# A minibinder for a Mycobacteriaceae ATP-binding protein

Target, an ATP-binding protein from Mycobacteriaceae: MHGQWSGEPLTAFGRRSRYDRTLTADAASATHTRIDFAAWLQRHFWLREQQLSDMVLAVNEALANAVEFAYLDTAGAGTVALAATYTDDTDTLAVTITDGGRWAARSATPRPGHRGRGLILMRALADDTQIDTSASGTRVLLRWTHLVTHGS

Starting binder: SIREAVRAFYREEIADRGRELRALAEEAEQRGDPDDPAVIAAFDRTLDEIRDEIFDLIDEAEELERRAR

Predicted complex (target, then binder):
């Protein structure tokens, strides 16, 4: 099959355009992950400096929320999952930051005169921002479109 | 929108700090020691500076929207 392309788009999408890390919910692990993520972005995408800083800063804000709020009273350190998936059909990078703790929705709730600064920052920097909070944890979705990939 | 306003009020300081962030990420990868406290501190400081500048832009955009009303 010339259309026996059954593995290559999924392999490229799943391996070369995908980033997955699980980290301990502490400040040092979060910073290490942000640096590693920034390097991964530069390996896979042609980014202007502002695009790079926008993505890293938005992800940093979501990681910081998870580190600070998800596991405040937990007997041990919790974990945070960072996953980034590029969709070739739409030139879109979708990044999710997921924790398993009881993350309060305070940063997602705007206040008059004092906005939830983490949420407004993420929405200023990402093309799309979604936050879903449940009894099983919090998931932040950040999306950027019109990305240009390059070989690794 | 606030996002559009941030893009319209781009500042050279944000560009300089973005270049620094890129350089720090490259340095960390090349060194193979992502736990170097100096690299961590520099990366965090640079992010904080960009964050503060973006909030300044957001505040300016909100002020402009208020005056346009």
């Amino acid at each position: 099959m010339h259309g026996q392309w059954s593995g290559e788009p999924l392999t490229a999408f799943g391996r070369r355009s995908r980033y997955d890390r699980t980290l301990t919910a502490d400040a040092a692990s979060a910073t290490h992950t942000r640096i590693d993520f920034a390097a991964w972005l530069q390996r896979h995408f042609w980014l202007r400096e502002q695009q790079l800083s926008d993505m890293v800063l938005a992800v940093n804000e979501a990681l910081a929320n998870a580190v600070e709020f998800a596991y405040l009273d937990t007997a041990g350190a919790g974990t945070v999952a960072l996953a980034a998936t590029y969709t070739d059909d739409t030139d879109t990078l979708a990044v999710t930051i997921t924790d398993g703790g009881r993350w309060a929705a305070r940063s997602a709730t705007p206040r008059p005169g004092h906005r939830g600064r983490g949420l407004i920052l993420m929405r200023a920097l990402a093309d799309d921002t979604q936050i879903d909070t449940s009894a099983s944890g919090t998931r932040v979705l950040l999306r950027w479109t019109h990305l240009v990939t390059h070989g690794s | 929108s606030i996002r559009e306003a941030v893009r319209a009020f781009y500042r050279e300081e944000i560009a300089d700090r973005g270049r620094e962030l890129r350089a720090l990420a490259e340095e960390a990868e090349q060194r193979g020691d992502p736990d170097d406290p100096a690299v961590i501190a520099a990366f965090d400081r640079t992010l904080d500076e960009i964050r503060d500048e973006i909030f300044d832009l957001i505040d300016e955009a909100e002020e402009l929207e208020r005056r346009a009303r």

All structures and effects on binding described here are computed predictions, not laboratory measurements.

## Contacts along the two binder helices

The first mutant is R19K/A25Q. On the binder's first helix, R19 lies against target E49 and A25 against target A38. The pair is predicted to weaken binding greatly, and the starting design remains the incumbent, the best design so far. No reliable placement emerges for the mutant. Glutamine may be too bulky where two alanines meet, though the lysine could also contribute.

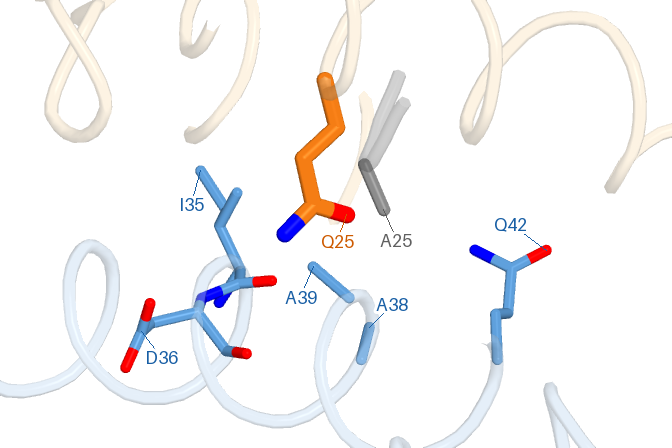
A25Q overlaid on the earlier pose near target I35, A38 and Q42, with the old side chain gray, the new one orange and target residues blue. Each close-up shows one of several predicted models, with close polar atoms joined by dashes; the discussion ignores those that don't recur across predictions.

I40Q/F55Q alters the second helix, where I40 touches target T31 and F55 rests on target R117 and L121. This is expected to be a much weaker binder, and its position on the target is uncertain. Both mutations put a polar amide in place of a hydrophobic side chain, which probably makes burial less favorable.

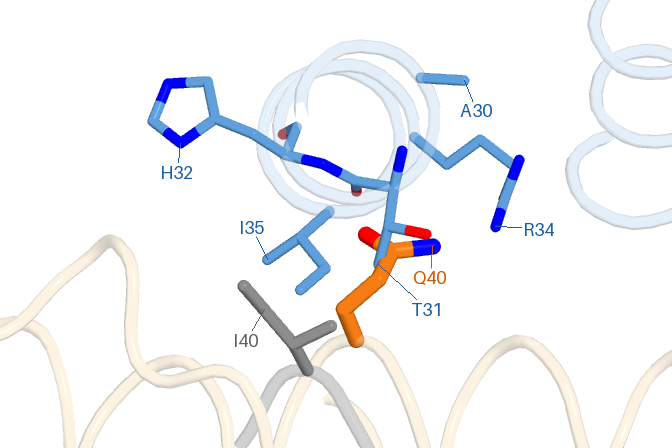
I40Q overlaid on the earlier pose near target T31, H32 and I35.

R51K/F55Y revisits F55 and also replaces R51, which touches target L57 and L121 and forms a salt bridge with target E61. The modelled interaction gets weaker, leaving no trustworthy pose. Even similar residues differ in useful ways: lysine lacks arginine's broad hydrogen-bonding tip, and tyrosine adds a hydroxyl that needs a partner. Either could matter here.

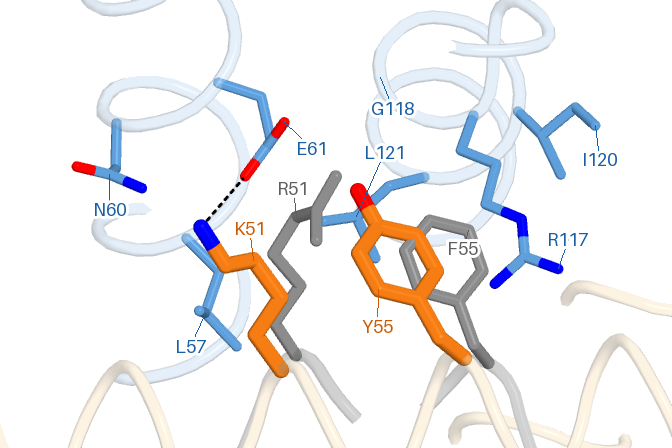
R51K/F55Y with target L57, E61, R117 and L121.

E29W/R51W replaces R51 along with E29, which touches target A39 and pairs with target R43. A large loss of binding is predicted, and the complex cannot be modelled with confidence. Tryptophan can form neither salt bridge, and its rigid rings may not fit where flexible chains did.

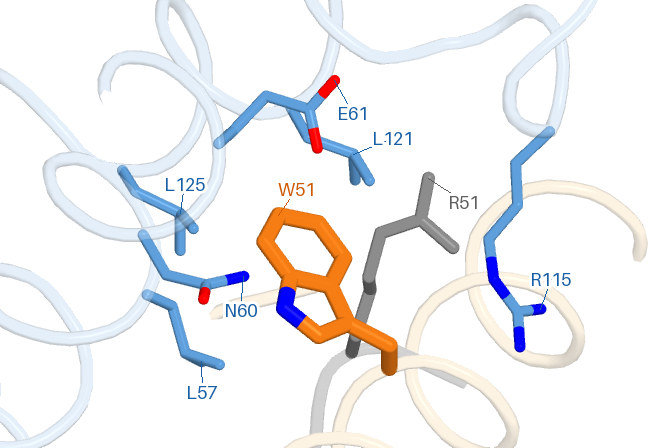
R51W with target L57, E61 and L121.

In L47Q/I54V, the original binder L47 sits against target V56, L57 and N60, and I54 against target L121 and L125. The modelled interaction gets much weaker, again without a dependable pose. One mutation adds polarity and the other removes a carbon, so both plausibly erode the hydrophobic center of the interface.

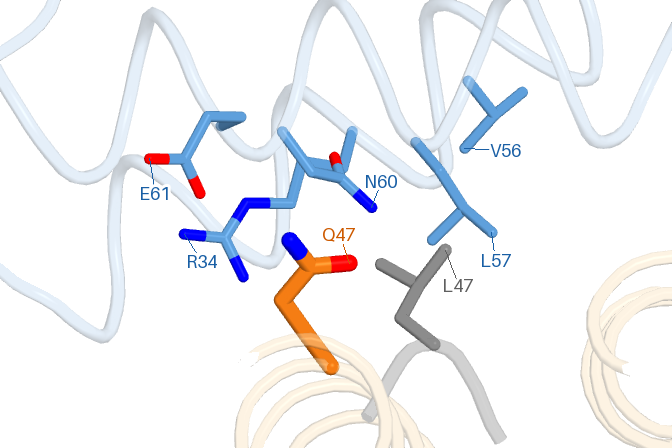
Binder L47Q with target V56, L57 and N60.

## Around target Q42, E49 and H32

R22K changes a well-connected residue. Binder R22 touches target Q42 and L52, hydrogen-bonds to Q42 and the backbone of target L47, and forms a salt bridge with target E49. The mutation is predicted to strengthen binding, and this mutant becomes the incumbent. K22 lies against Q42, E49 and L52. Binder E26 now hydrogen-bonds to Q42, binder A28 reaches target I35, and binder E29 touches Q42 while losing its bridge to target R43. The slimmer lysine may let the helix settle more favorably, even with fewer salt bridges.

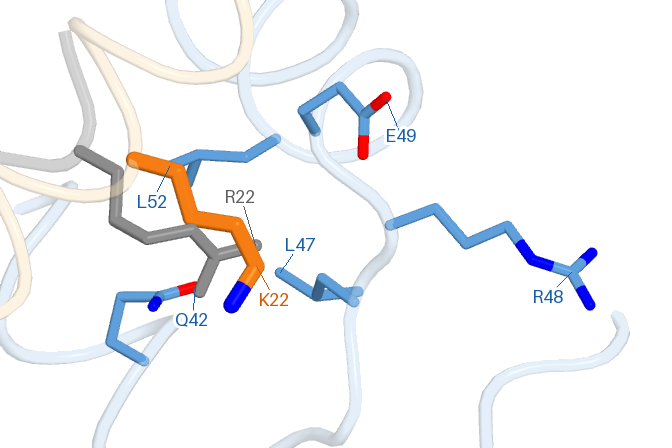
R22K with target Q42, L47, E49 and L52.

D35E lengthens a binder loop residue that only grazes target H32. Predicted binding is essentially unchanged, so the mutation is not kept. E35 gains a hydrogen bond to H32, while binder E29 loses contact with target Q42. A hydrogen bond at the rim may add little because water competes for both partners.

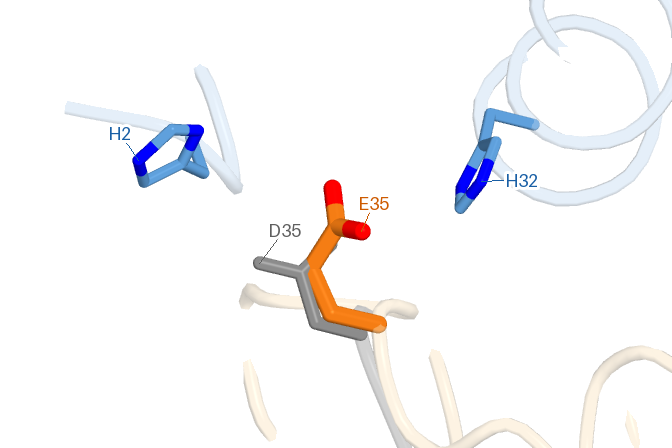
D35E with target H2 and H32.

G18N/E26N replaces binder G18, which hardly reaches target E49, and E26, which hydrogen-bonds to target Q42. The result is expected to be a stronger binder and takes over as the incumbent. N18 touches E49 and hydrogen-bonds to target S53, while N26 keeps the bond to Q42 and also rests against it. Binder P34 and I50 gain contacts with target D36 and L57, respectively, and binder R19 loses a salt bridge with E49. Short amides seem to suit this polar surface, though the credit cannot be divided between them.

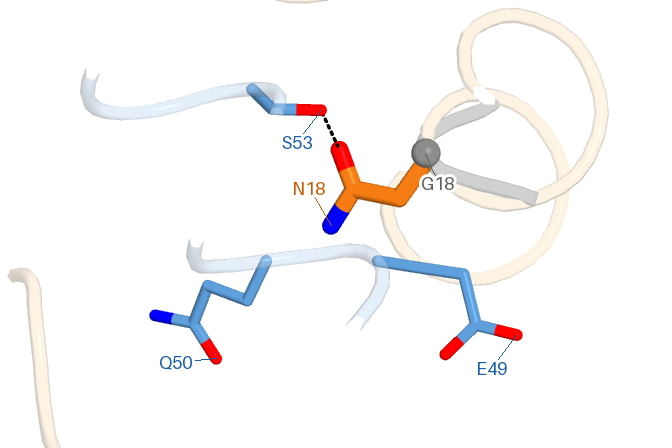
G18N with target E49, Q50 and S53.

## The L121–D127 patch and the neighboring helical face

I54L swaps one isomer for another where the incumbent's I54 touches target L121. The modelled interaction stays about the same, and isoleucine is retained. L54 reaches both L121 and target L125, suggesting that the patch accepts either shape of a hydrophobic side chain this size.

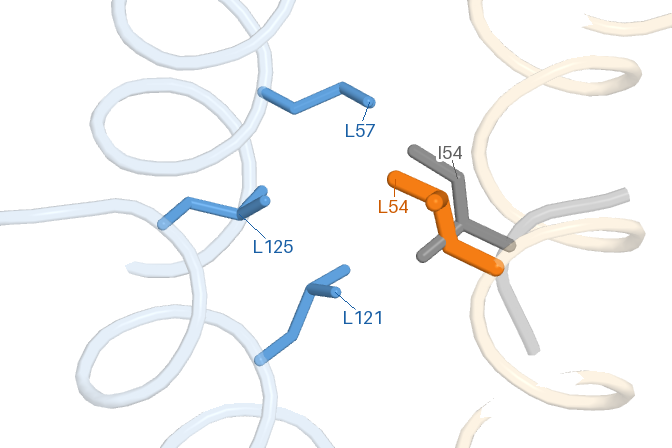
I54L with target L57, L121 and L125.

R7V/I40S replaces binder R7, which forms a salt bridge with target D127, and I40, which now touches target H32. The pair is predicted to weaken binding sharply, and no convincing complex results. Both mutants that make position 40 polar have fared badly, which hints at a role for isoleucine, but each carries a second mutation.

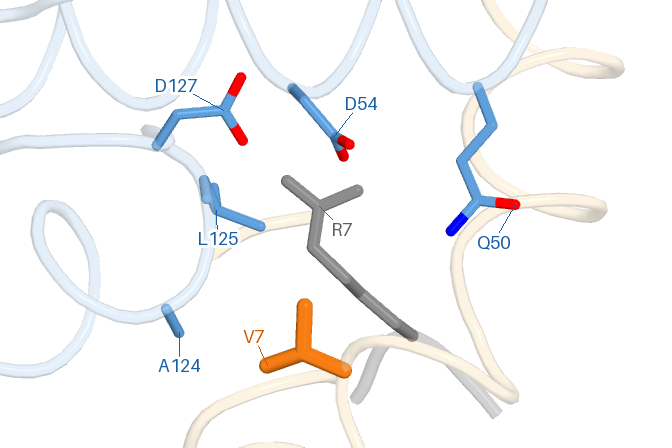
R7V overlaid on the earlier pose near target A124, L125 and D127.

Next comes N18Q/K22R. Binder N18 touches target E49 and hydrogen-bonds to target S53; K22 touches target Q42, E49 and L52 and bonds to the backbone of target L47. The modelled interaction gets far weaker, and the binder shifts position. Q18 keeps the S53 bond, and R22 pairs with E49 and touches L52. New contacts appear with target Q50, H32 and T31, but binder L21 leaves S53, A25 leaves target A38, and N26 loses its bond to Q42. The larger side chains probably prop the helix out of place, consistent with the earlier preference for lysine at 22.

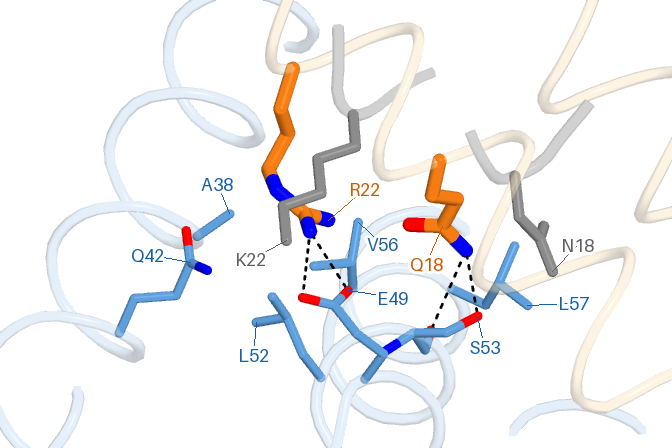
N18Q/K22R with target Q42, E49, L52 and S53, the old binder overlaid on the new pose.

R7K/E62M changes R7, the partner of target D127, and binder E62, which just brushes target I120. This is expected to be neither a stronger nor a weaker binder, and the incumbent stays. K7 gives up the salt bridge and only skims target Q50 and A124. M62 rests on I120 and binder V6 reaches A124, while binder N26 fits less closely against target Q42. Either the bridge matters little or the new hydrophobic contacts offset its loss.

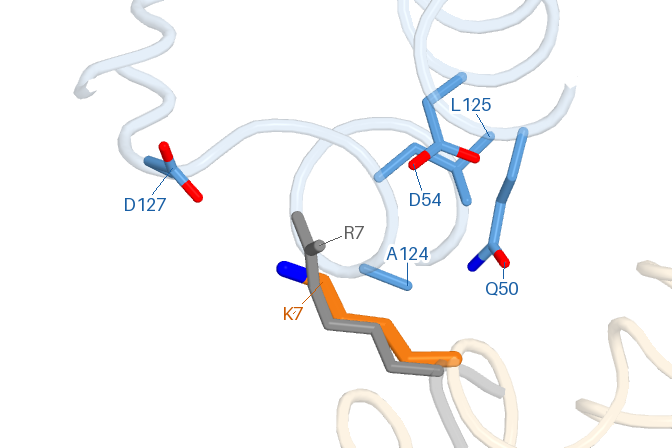
R7K with target Q50, A124 and D127.

In R3L/D35N, the original binder R3 touches target A124, hydrogen-bonds to the backbones of target A124 and A126, and pairs with target D127; binder D35 grazes target H32. Predicted binding hardly moves, and neither mutation is adopted. L3 keeps only the A124 contact, and N35 remains marginal. The polar bonds of R3 therefore look dispensable, perhaps because they are exposed to water.

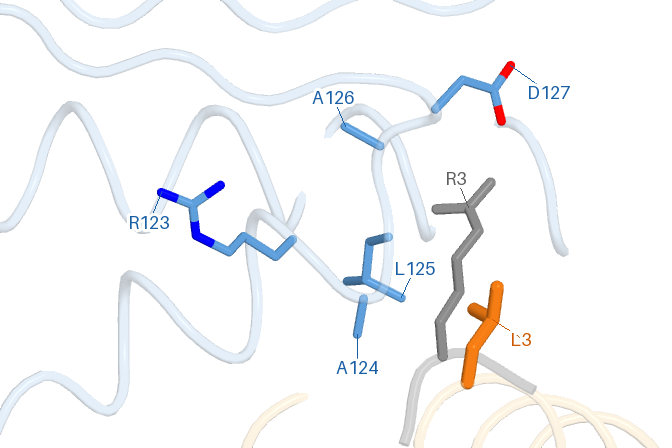
R3L with target A124, A126 and D127.

## Around target T31, R34 and L57

D44Q/R51K alters two charged binder residues. D44 hydrogen-bonds to target T31 and pairs with target R34, while R51 touches target L57 and pairs with target E61. The combination is expected to be a far weaker binder, with no well-defined pose. Glutamine may be too long at 44. Every mutant lacking R51 has also lost ground, although none changes it alone.

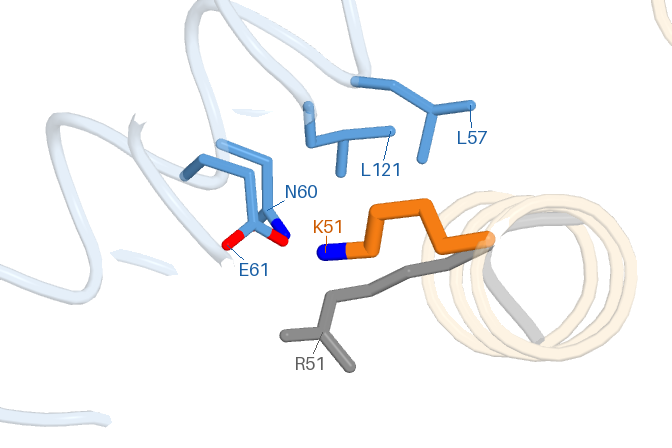
R51K overlaid on the earlier pose near target L57, E61 and L121.

L24V/D44W replaces D44 again, together with binder L24, which has only a faint contact with target I35. The mutations are predicted to weaken binding severely, and the placement is unreliable. Tryptophan likely crowds the site beside target T31 and R34, and valine, a poorer helix former than leucine, may add to the cost.

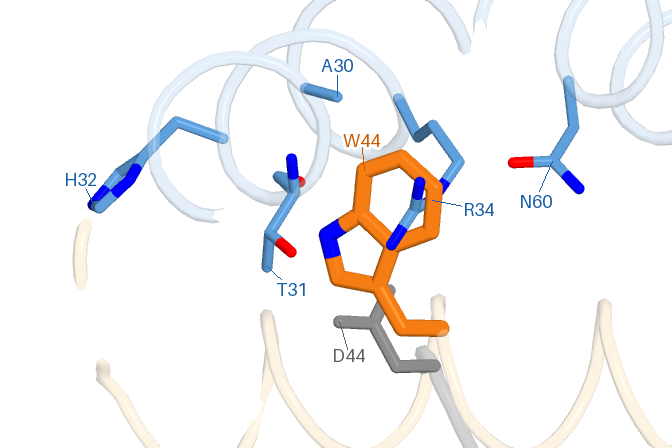
D44W overlaid on the earlier pose near target T31, H32 and R34.

I2F/I50V changes binder I2, which touches target I120, and I50, which touches target L57. The modelled interaction gets weaker. F2 makes no consistent target contact, V50 still reaches L57, and binder D44 loses its hydrogen bond to target T31. Poorer hydrophobic fit may contribute, but the contacts do not show which mutation is responsible.

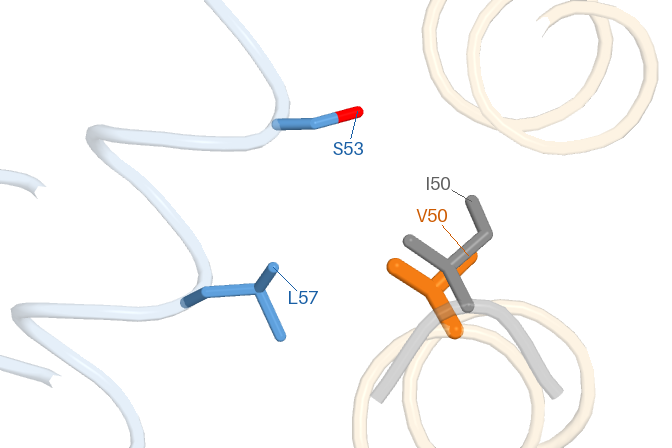
I50V with target S53 and L57.

Y10V/D44N replaces binder Y10, which lies against target Q50, and D44, the partner of target T31 and R34. The pair is predicted to strengthen binding and becomes the new incumbent. V10 touches target L125, while N44 rests on T31 and hydrogen-bonds to its backbone and to R34. Binder V6 gains contacts with target A124 and L125, and binder R7 bonds to the A124 backbone. Binder R3 loses its links to target A126 and D127, and R51 leaves target L57. Valine may let the first helix close onto a hydrophobic patch, while asparagine preserves aspartate's short reach. Neither is tested alone, but size appears to matter more than charge at 44.

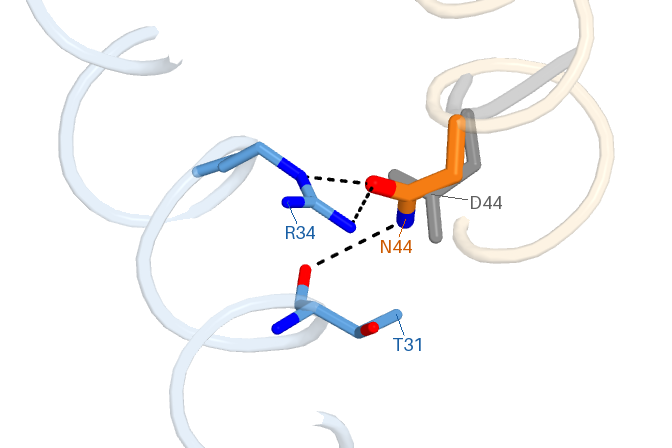
D44N with target T31 and R34.

P34V changes the binder loop, where P34 touches target I35 and D36 and hydrogen-bonds through its backbone to target H32. This is expected to be a weaker binder, so proline stays. V34 keeps the backbone bond but touches H32 instead of I35 and D36. Binder V6 loses target A124 and L125, and R7 trades its A124 backbone bond for one to L125. Binder R3 and R7 both regain salt bridges with target D127. Proline's ring probably holds the loop in a useful shape, though the local contacts do not explain the distant changes.

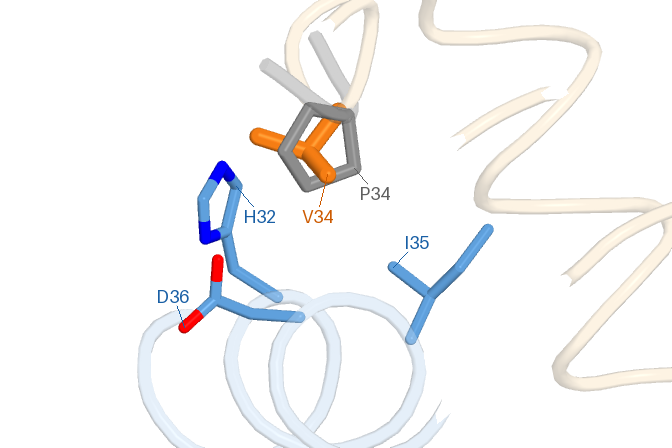
P34V with target H32, I35 and D36.

## What the target asks of a binder

The best design carries Y10V/G18N/R22K/E26N/D44N. It has a confidently modelled interface and is expected to be a much stronger binder than the starting design.

Final binder: SIREAVRAFVREEIADRNRELKALANEAEQRGDPDDPAVIAAFNRTLDEIRDEIFDLIDEAEELERRAR

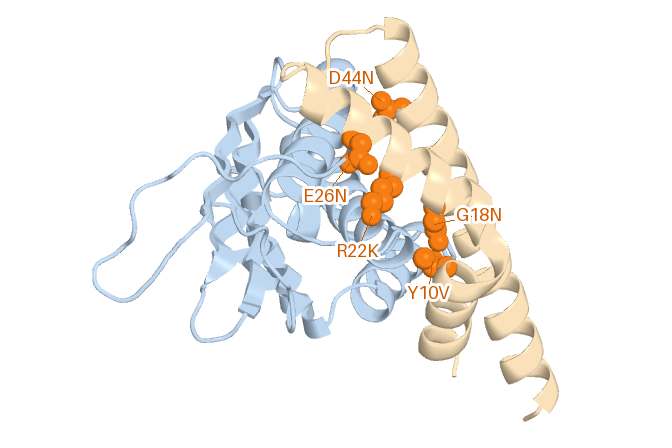
The whole final complex, with the target pale blue, the binder pale orange and side chains that differ from the start as orange spheres.

The predictions favor a hydrophobic stripe on the binder's second helix. F43, L47 and I50 cover the region of target I35, V56 and L57, while I54, F55 and I58 meet target R117, I120 and L121. Leucine also serves at 54. On the first helix, binder V6 and V10 cover target L125.

Around this core, the predictions favor closely fitting polar residues: binder N18 at target S53, K22 and N26 at target Q42, N44 at target T31 and R34, and R51 paired with target E61. They also support keeping alanine at binder position 25 and proline at 34. Only the preferences for K22 and P34 rest on single mutations; the others are inferred from pairs.

The changes to avoid, by these predictions, are polar replacements of hydrophobic contacts, including binder I40, and longer or bulkier side chains at binder positions 18, 22, 25 and 44. Extra bonds at the rim, whether to target H32 or D127, bring no evident gain in predicted binding.